A lone tryptophan, the only one in the chain, stands out in the site that an antibody Fv is modelled to recognize on an acyl carrier protein from Legionella. Every structure and binding verdict here comes from computation, not experiment.

Target: MMSEQTVCNLEQFCCKFISKELGAKQVDVQQNFDSLGLSSIQALSILSDLESALDISLPETLFWDCTNVRELTLYLSENYEQLEQKMKV

Starting antibody: VH: QVQLQESGGGLVNLGGSMTLSCVASGFTFKNYQMSWVRQTPEKTLELVAAITMFSLTTYYPDTLKGRVTISRDNAKKTLYLQMSSLNFEDTALYYCARAQLGSGALNYWGQGTTVTVSS VL: DIELTQSPPSLPVSLGDQVSISCRSSQSLQAFMGIDFFHWYLQKPGQSPKLVIYKASDRASGVPDRFSGSGSGTDFTLKISRVAAEDLGLYFCSQARPPVPTFGSGTKLEIK

Structure prediction before any mutation:
């Protein structure tokens, strides 16, 4: 079970990948993904980068099934193990 | 085997309140968006409410906002619908439904629980 | 609010007929990744609705290949070749764009 600080760190980690793809725009963790203006290619690129960084497999549909970064973070924390170690290495 | 079981329906007085429940089994409940959909006596289907995996976002039609509340308990694998200020138009068969990942299609529906509003 | 206009409201048929049901959306249902968030349901008498077609053209599990869906954006069609007795019932189109999914008014497929 991840600590609250680890969940917060994972949240910020996800935001970094999204911000990078959007040209360093700040991303509010509660902002609906629909409003971010991500193209299909950008969304797949972010998922691929997260898969590589965390050494996990993610559904292609995750940006639809999770409506914001906070939900994405909770999905990751509930469905994958040892993410804290992978974020730093 | 995916199963959804609604309960809590019945006869209720005009202006009253009630809570419906839906117990889920056979899938990882916490990973799915869930909905309440009702079918009127005229057989029209209407969304009543929807809720995301971790309850961070809820959806309501404008006509129902303020008097319905959807919630979920992922540990108990249970979906809830609270309704207040009931009127005759709320008489319907209320279904619990699970959204398919990636499409939002409601690929599993319960048997429904009937709510009848009387004077 | 996305309105769905479904037609016809009733379809009397003989078994073996080919039929089509149409549904028009007030707004494009094509969204994230080019997917049409548009679906078809069948409700057989005394049963709950069941998914038949999702994402406009993909058949749900266990749905025979005589069912096909077509269309994109705003105009969608469900086609049933060689209608069988188990195909009778009430058909609904639906859209699943956030924030509020909506349904068409229904088409009753019944023996003439």

Heavy- and light-chain residues carry the prefixes H: and L:, and target residues carry none. Numbering is sequential along each chain. Each design makes one substitution in the incumbent, the best design so far.

## Design 1: H:L56V

H:L56, in CDR-H2, rests against R70 and E71. Is the H:L56V variant predicted to be the better binder?

Prediction: Yes, far better. Valine keeps both contacts, although H:T57 loses its hydrogen bond to T67. The contacts do not explain the gain; perhaps a shorter, less flexible side chain fits more easily against these long charged residues. This design becomes the incumbent.

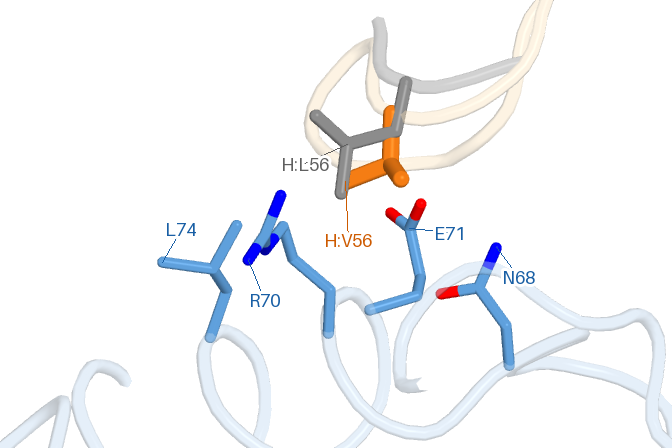
H:L56V beside R70 and E71, with the old side chain gray, the new one orange and target residues blue. These views use one predicted model apiece and draw its polar contacts as dashes; the text follows the consensus of the predictions, so the two can differ.

## Design 2: H:S103D

H:S103, in CDR-H3, has no lasting contact with the target. Does H:S103D give the target a stronger partner than the incumbent?

Prediction: No, an equivalent one. The aspartate only grazes W64, and L:F32 stops packing against that tryptophan. The new charge apparently finds no partner, and the incumbent stays.

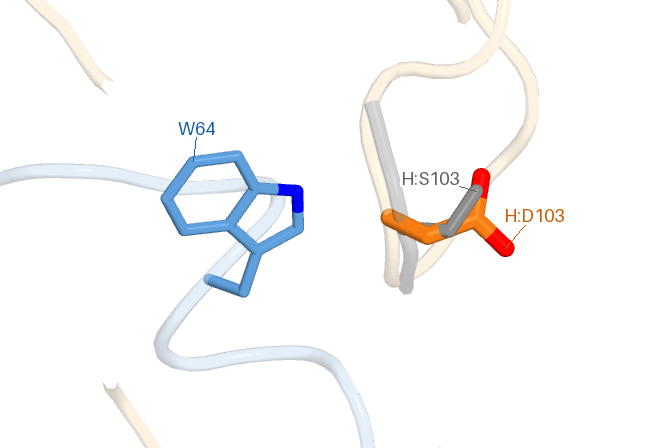
H:S103D near W64.

## Design 3: H:T52V

H:T52, in CDR-H2, hydrogen-bonds to E71. Where does H:T52V stand relative to the incumbent in binding?

Prediction: Far behind. No reliable model of the complex emerges. Valine has nearly the shape of threonine but a methyl in place of the hydroxyl, so the lost bond to E71 is the likely cause.

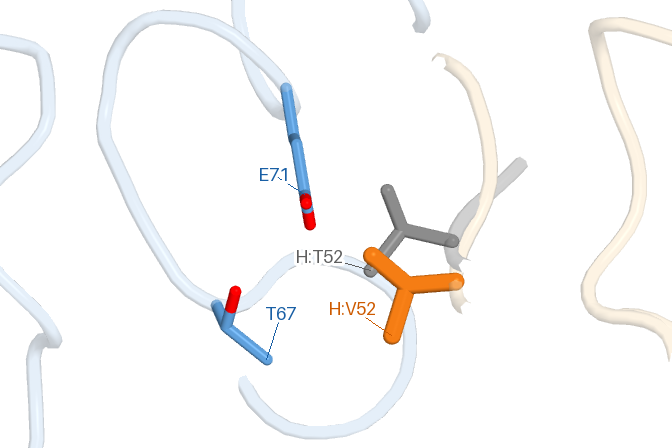
H:T52V with T67 and E71.

## Design 4: H:L101P

H:L101, in CDR-H3, lies against D65. In which direction does H:L101P push binding?

Prediction: Upward. Proline merely brushes T61 and D65, but its surroundings adjust. H:Q33 gains a hydrogen bond to the D65 backbone, H:T57 recovers its bond to T67, and H:M53 shifts from C66 to Y75. Proline restricts the backbone and may hold the loop in a favorable shape. The incumbent now carries H:L56V and H:L101P.

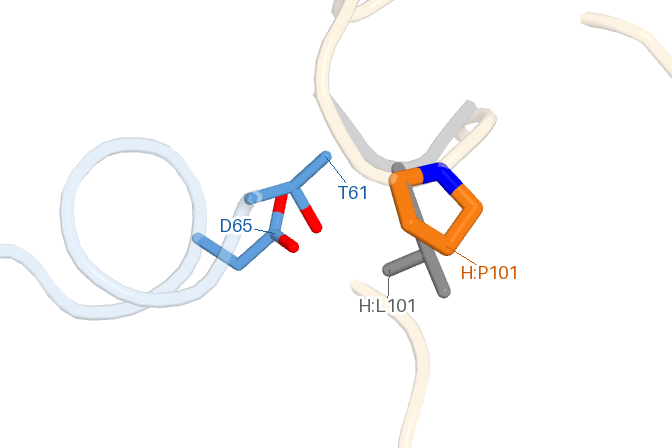
H:L101P beside T61 and D65.

## Design 5: L:M33F

L:M33, in CDR-L1, touches S40, L44 and W64, and its backbone hydrogen-bonds to S40. After L:M33F, does the antibody bind more or less avidly?

Prediction: Less avidly, it seems. Phenylalanine keeps all these contacts, so they offer no explanation. Possibly flexible methionine follows this surface better than a rigid ring can. Methionine stays.

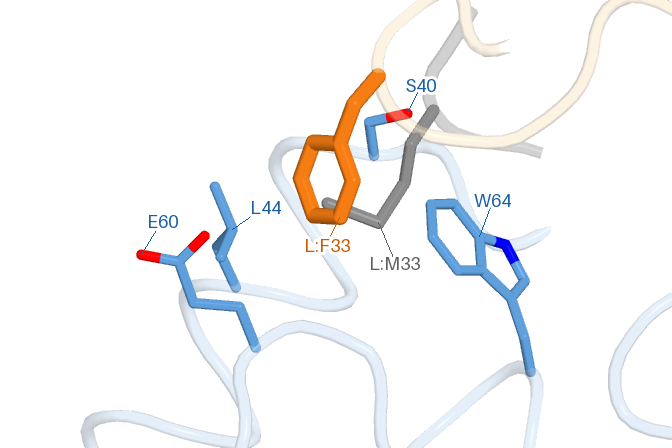
L:M33F among S40, L44 and W64.

## Design 6: H:F54Y

H:F54, in CDR-H2, lies across E71, L74, Y75 and E78, with a backbone hydrogen bond to E71. Is H:F54Y predicted to make the better binder?

Prediction: No, a comparable one. Tyrosine preserves these contacts and adds a hydrogen bond to N79. That bond may only repay the cost of taking the hydroxyl out of water. The incumbent keeps phenylalanine.

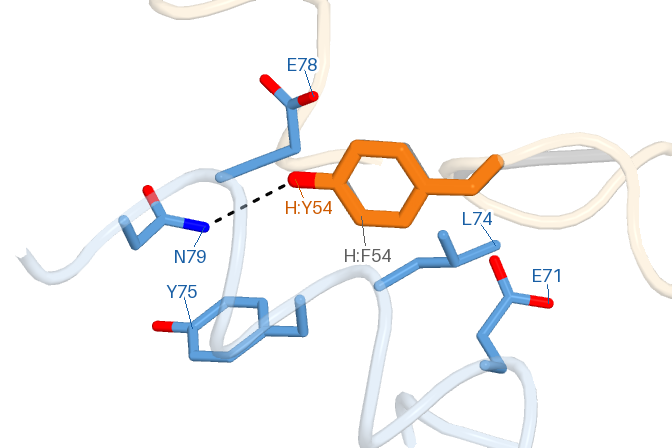
H:F54Y with E71, L74, Y75, E78 and N79.

## Design 7: H:V56Q

H:V56 sits against R70 and E71. Would H:V56Q offer the target a stronger partner?

Prediction: No, a weaker one. Glutamine keeps both neighbors, reaches L74 and makes a backbone hydrogen bond to E71, so added contacts need not mean a better design. Valine outranks both leucine and glutamine, suggesting that this position prefers a compact side chain.

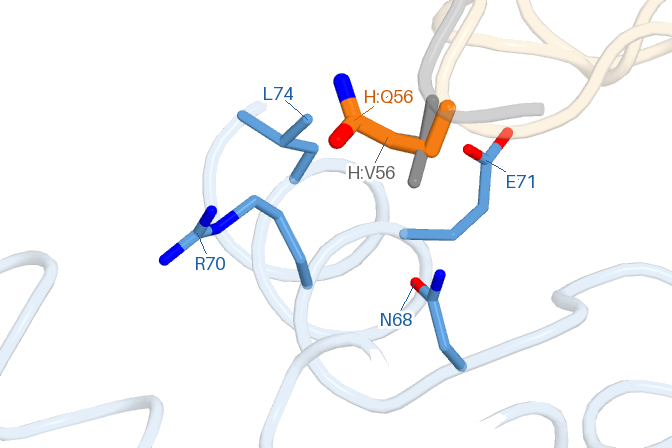
H:V56Q near R70, E71 and L74.

## Design 8: H:F54L

The H:F54 ring covers a helical patch running from E71 to E78. Where does H:F54L place the antibody relative to the incumbent?

Prediction: Far behind. The model can no longer dock it with confidence. Leucine is hydrophobic too, but probably cannot replace the broad, flat face that phenylalanine and tyrosine share.

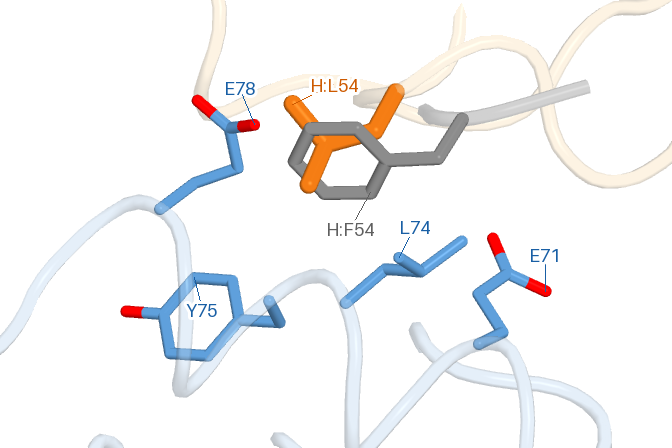
H:F54L with E71, L74, Y75 and E78.

## Design 9: L:F32Y

L:F32, in CDR-L1, contacts A43, F63 and W64, and its backbone hydrogen-bonds to W64. Which way does L:F32Y move binding?

Prediction: Nowhere; it stays about the same. Tyrosine still leans on W64 and gains a hydrogen bond to the E60 backbone, but gives up the other interactions. The trade appears even, and phenylalanine remains.

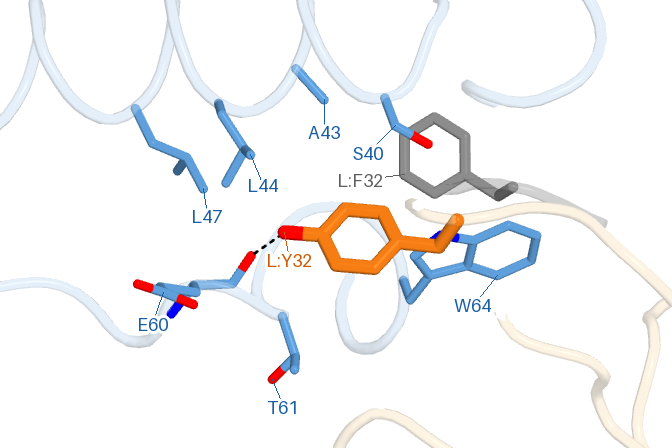
L:F32Y with A43, E60 and W64.

## Design 10: H:P101V

H:P101 makes only glancing contact with T61 and D65. Is binding more or less avid after H:P101V?

Prediction: Far less avid. The complex has no dependable binding mode. Since leucine is tolerated here, losing proline's rigidity cannot be the whole story. Valine branches right beside the backbone and may disfavor a loop shape that the other two allow.

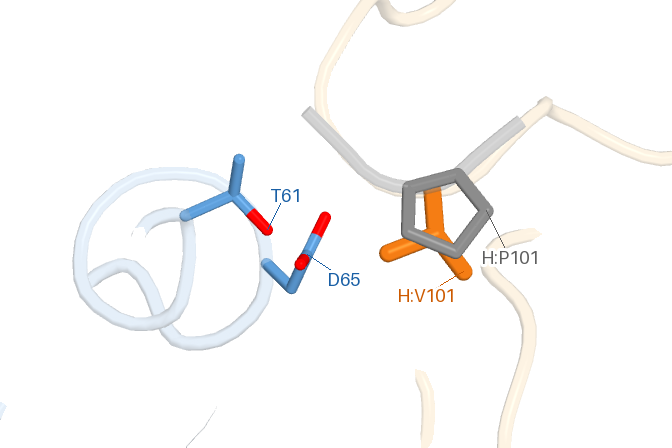
H:P101V near T61 and D65.

## Design 11: H:F54A

H:F54 presses on L74 and Y75 and the flanking glutamates. Is the H:F54A variant predicted to bind better?

Prediction: No, far worse. Its placement on the target becomes uncertain. A single methyl group presumably leaves most of the patch uncovered.

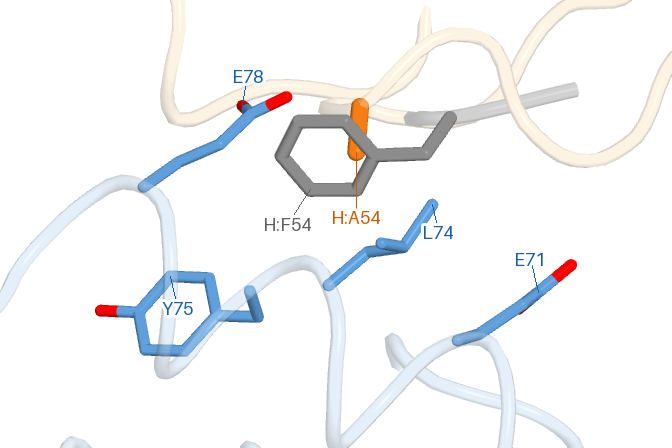
H:F54A with E71, L74, Y75 and E78.

## Design 12: H:F54V

Starting again from H:F54 on that patch, does H:F54V give the target a stronger partner?

Prediction: No, a far weaker one, with no trustworthy docking. Three aliphatic side chains fall short where two aromatic ones perform alike, which points to a need for the ring itself.

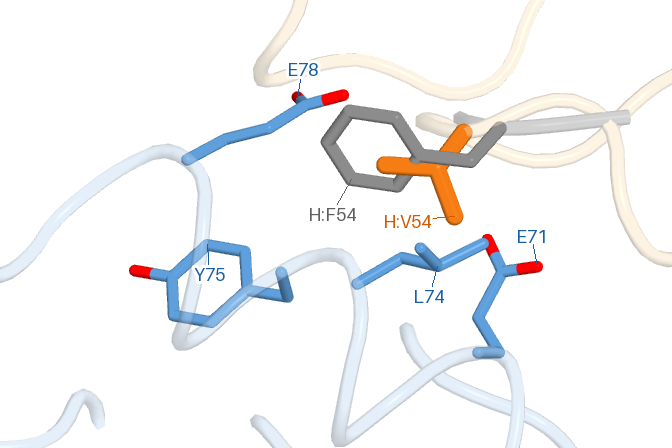
H:F54V with E71, L74, Y75 and E78.

## Design 13: H:G102P

H:G102, in CDR-H3, hydrogen-bonds to D65 through its backbone. Where does H:G102P stand against the incumbent?

Prediction: Far behind. No convincing complex forms in the model. Proline has no backbone NH to donate and cannot adopt many of glycine's conformations; either could disrupt the approach to D65.

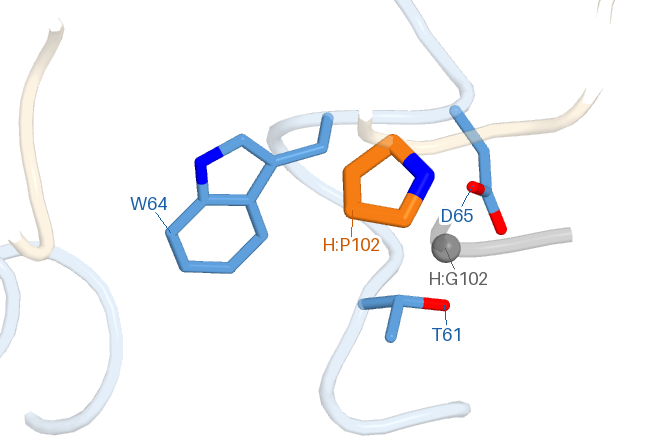
H:G102P near T61, W64 and D65.

## Design 14: H:G102L

H:G102 meets D65 with no side chain in the way. In which direction does H:G102L push binding?

Prediction: Sharply downward, again without a reliable complex. Leucine retains the backbone NH, so that group alone is not enough. Both replacements suggest that the loop needs glycine's small size or its conformational freedom.

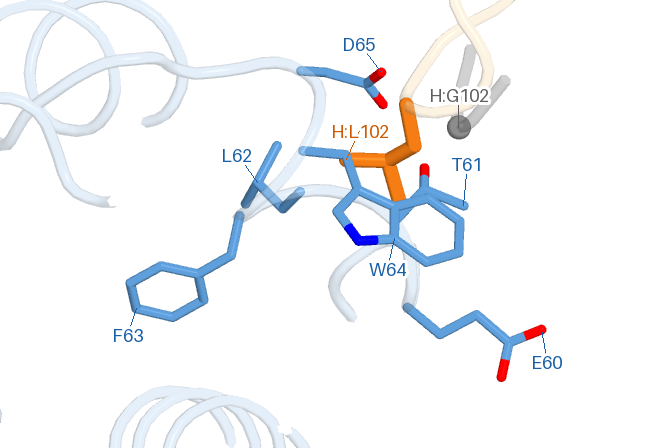
H:G102L laid onto the earlier design's pose, among target residues E60 to D65.

## Design 15: H:T52V with H:P101

H:T52 still hydrogen-bonds to E71 in an incumbent that, unlike the parent of design 3, contains H:P101. Does H:T52V now make binding more or less avid?

Prediction: Far less avid, once more with no credible docking. The same result in two backgrounds strengthens the inference that the hydroxyl matters.

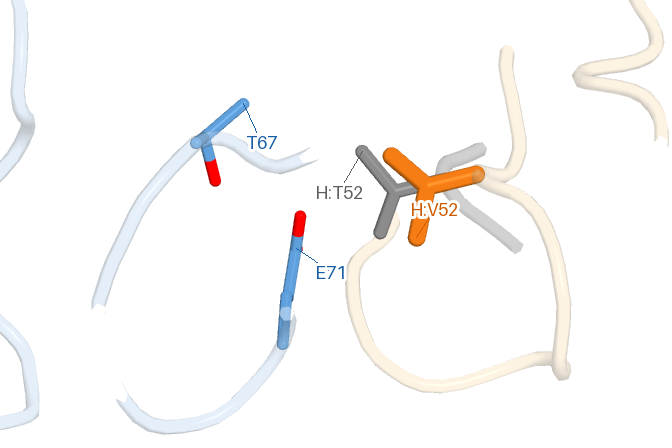
H:T52V with T67 and E71.

## Design 16: L:D36Y

L:D36, in CDR-L1, makes no persistent contact with the target. Is L:D36Y predicted to give the better binder?

Prediction: Yes, far better. Tyrosine makes no lasting contact either, but its loop settles differently. L:M33 leaves S40, packs against L38 and forms a backbone hydrogen bond to W64, while L:F32 releases F63. The effect is probably indirect, through reshaping CDR-L1 or removing a negative charge near an acidic target. This design becomes the incumbent.

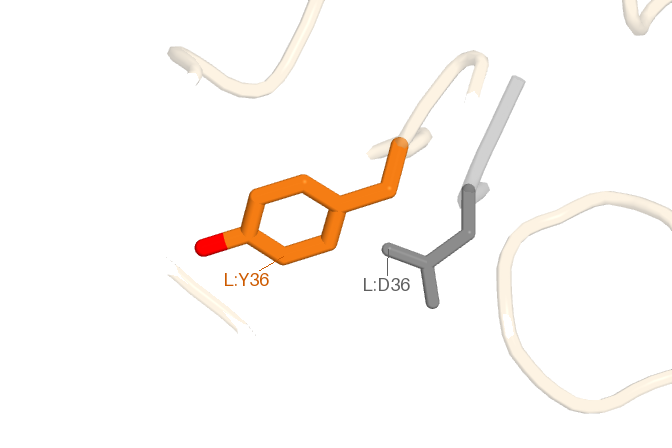
L:D36Y, with no target residue close enough to be drawn.

## What the predictions favor

The best design combines H:L56V, H:L101P and L:D36Y. It is predicted to bind far better than the starting antibody, with a confidently modelled interface.

Final antibody: VH: QVQLQESGGGLVNLGGSMTLSCVASGFTFKNYQMSWVRQTPEKTLELVAAITMFSVTTYYPDTLKGRVTISRDNAKKTLYLQMSSLNFEDTALYYCARAQPGSGALNYWGQGTTVTVSS VL: DIELTQSPPSLPVSLGDQVSISCRSSQSLQAFMGIYFFHWYLQKPGQSPKLVIYKASDRASGVPDRFSGSGSGTDFTLKISRVAAEDLGLYFCSQARPPVPTFGSGTKLEIK

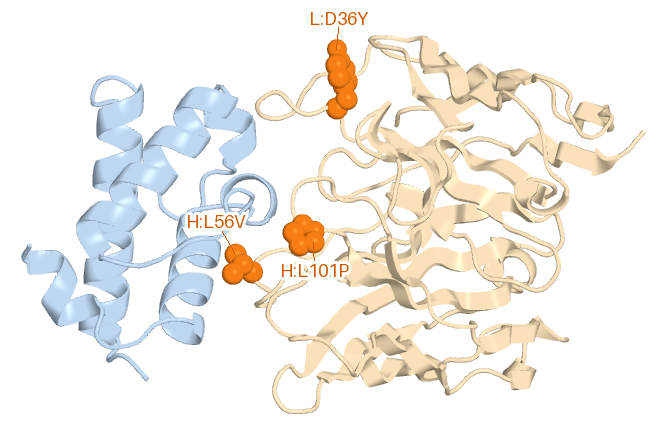
The final complex, with the target pale blue, the antibody pale orange and the side chains changed from the start shown as orange spheres.

Along the target helix from R70 to N79, the predictions favor an aromatic ring at H:54, a hydroxyl at H:52 for E71, and compact valine at H:56. H:K30 adds a salt bridge to E78, and H:N31 and H:T57 hydrogen-bond to N79 and T67, though none of these three is varied.

At D65, they favor glycine at H:102, preceded by proline. Around W64, they favor the hydrophobic cluster of L:F32, L:M33, L:I35 and L:F37, with either phenylalanine or tyrosine at L:32 and with tyrosine rather than aspartate at L:36, away from direct contact.

They argue against aliphatic side chains at H:54, valine at H:52 or H:101, proline or leucine at H:102, glutamine at H:56 and phenylalanine at L:33. Extra hydrogen bonds do not by themselves improve predicted binding; this target appears to reward side chains that fit closely and loops shaped to present them.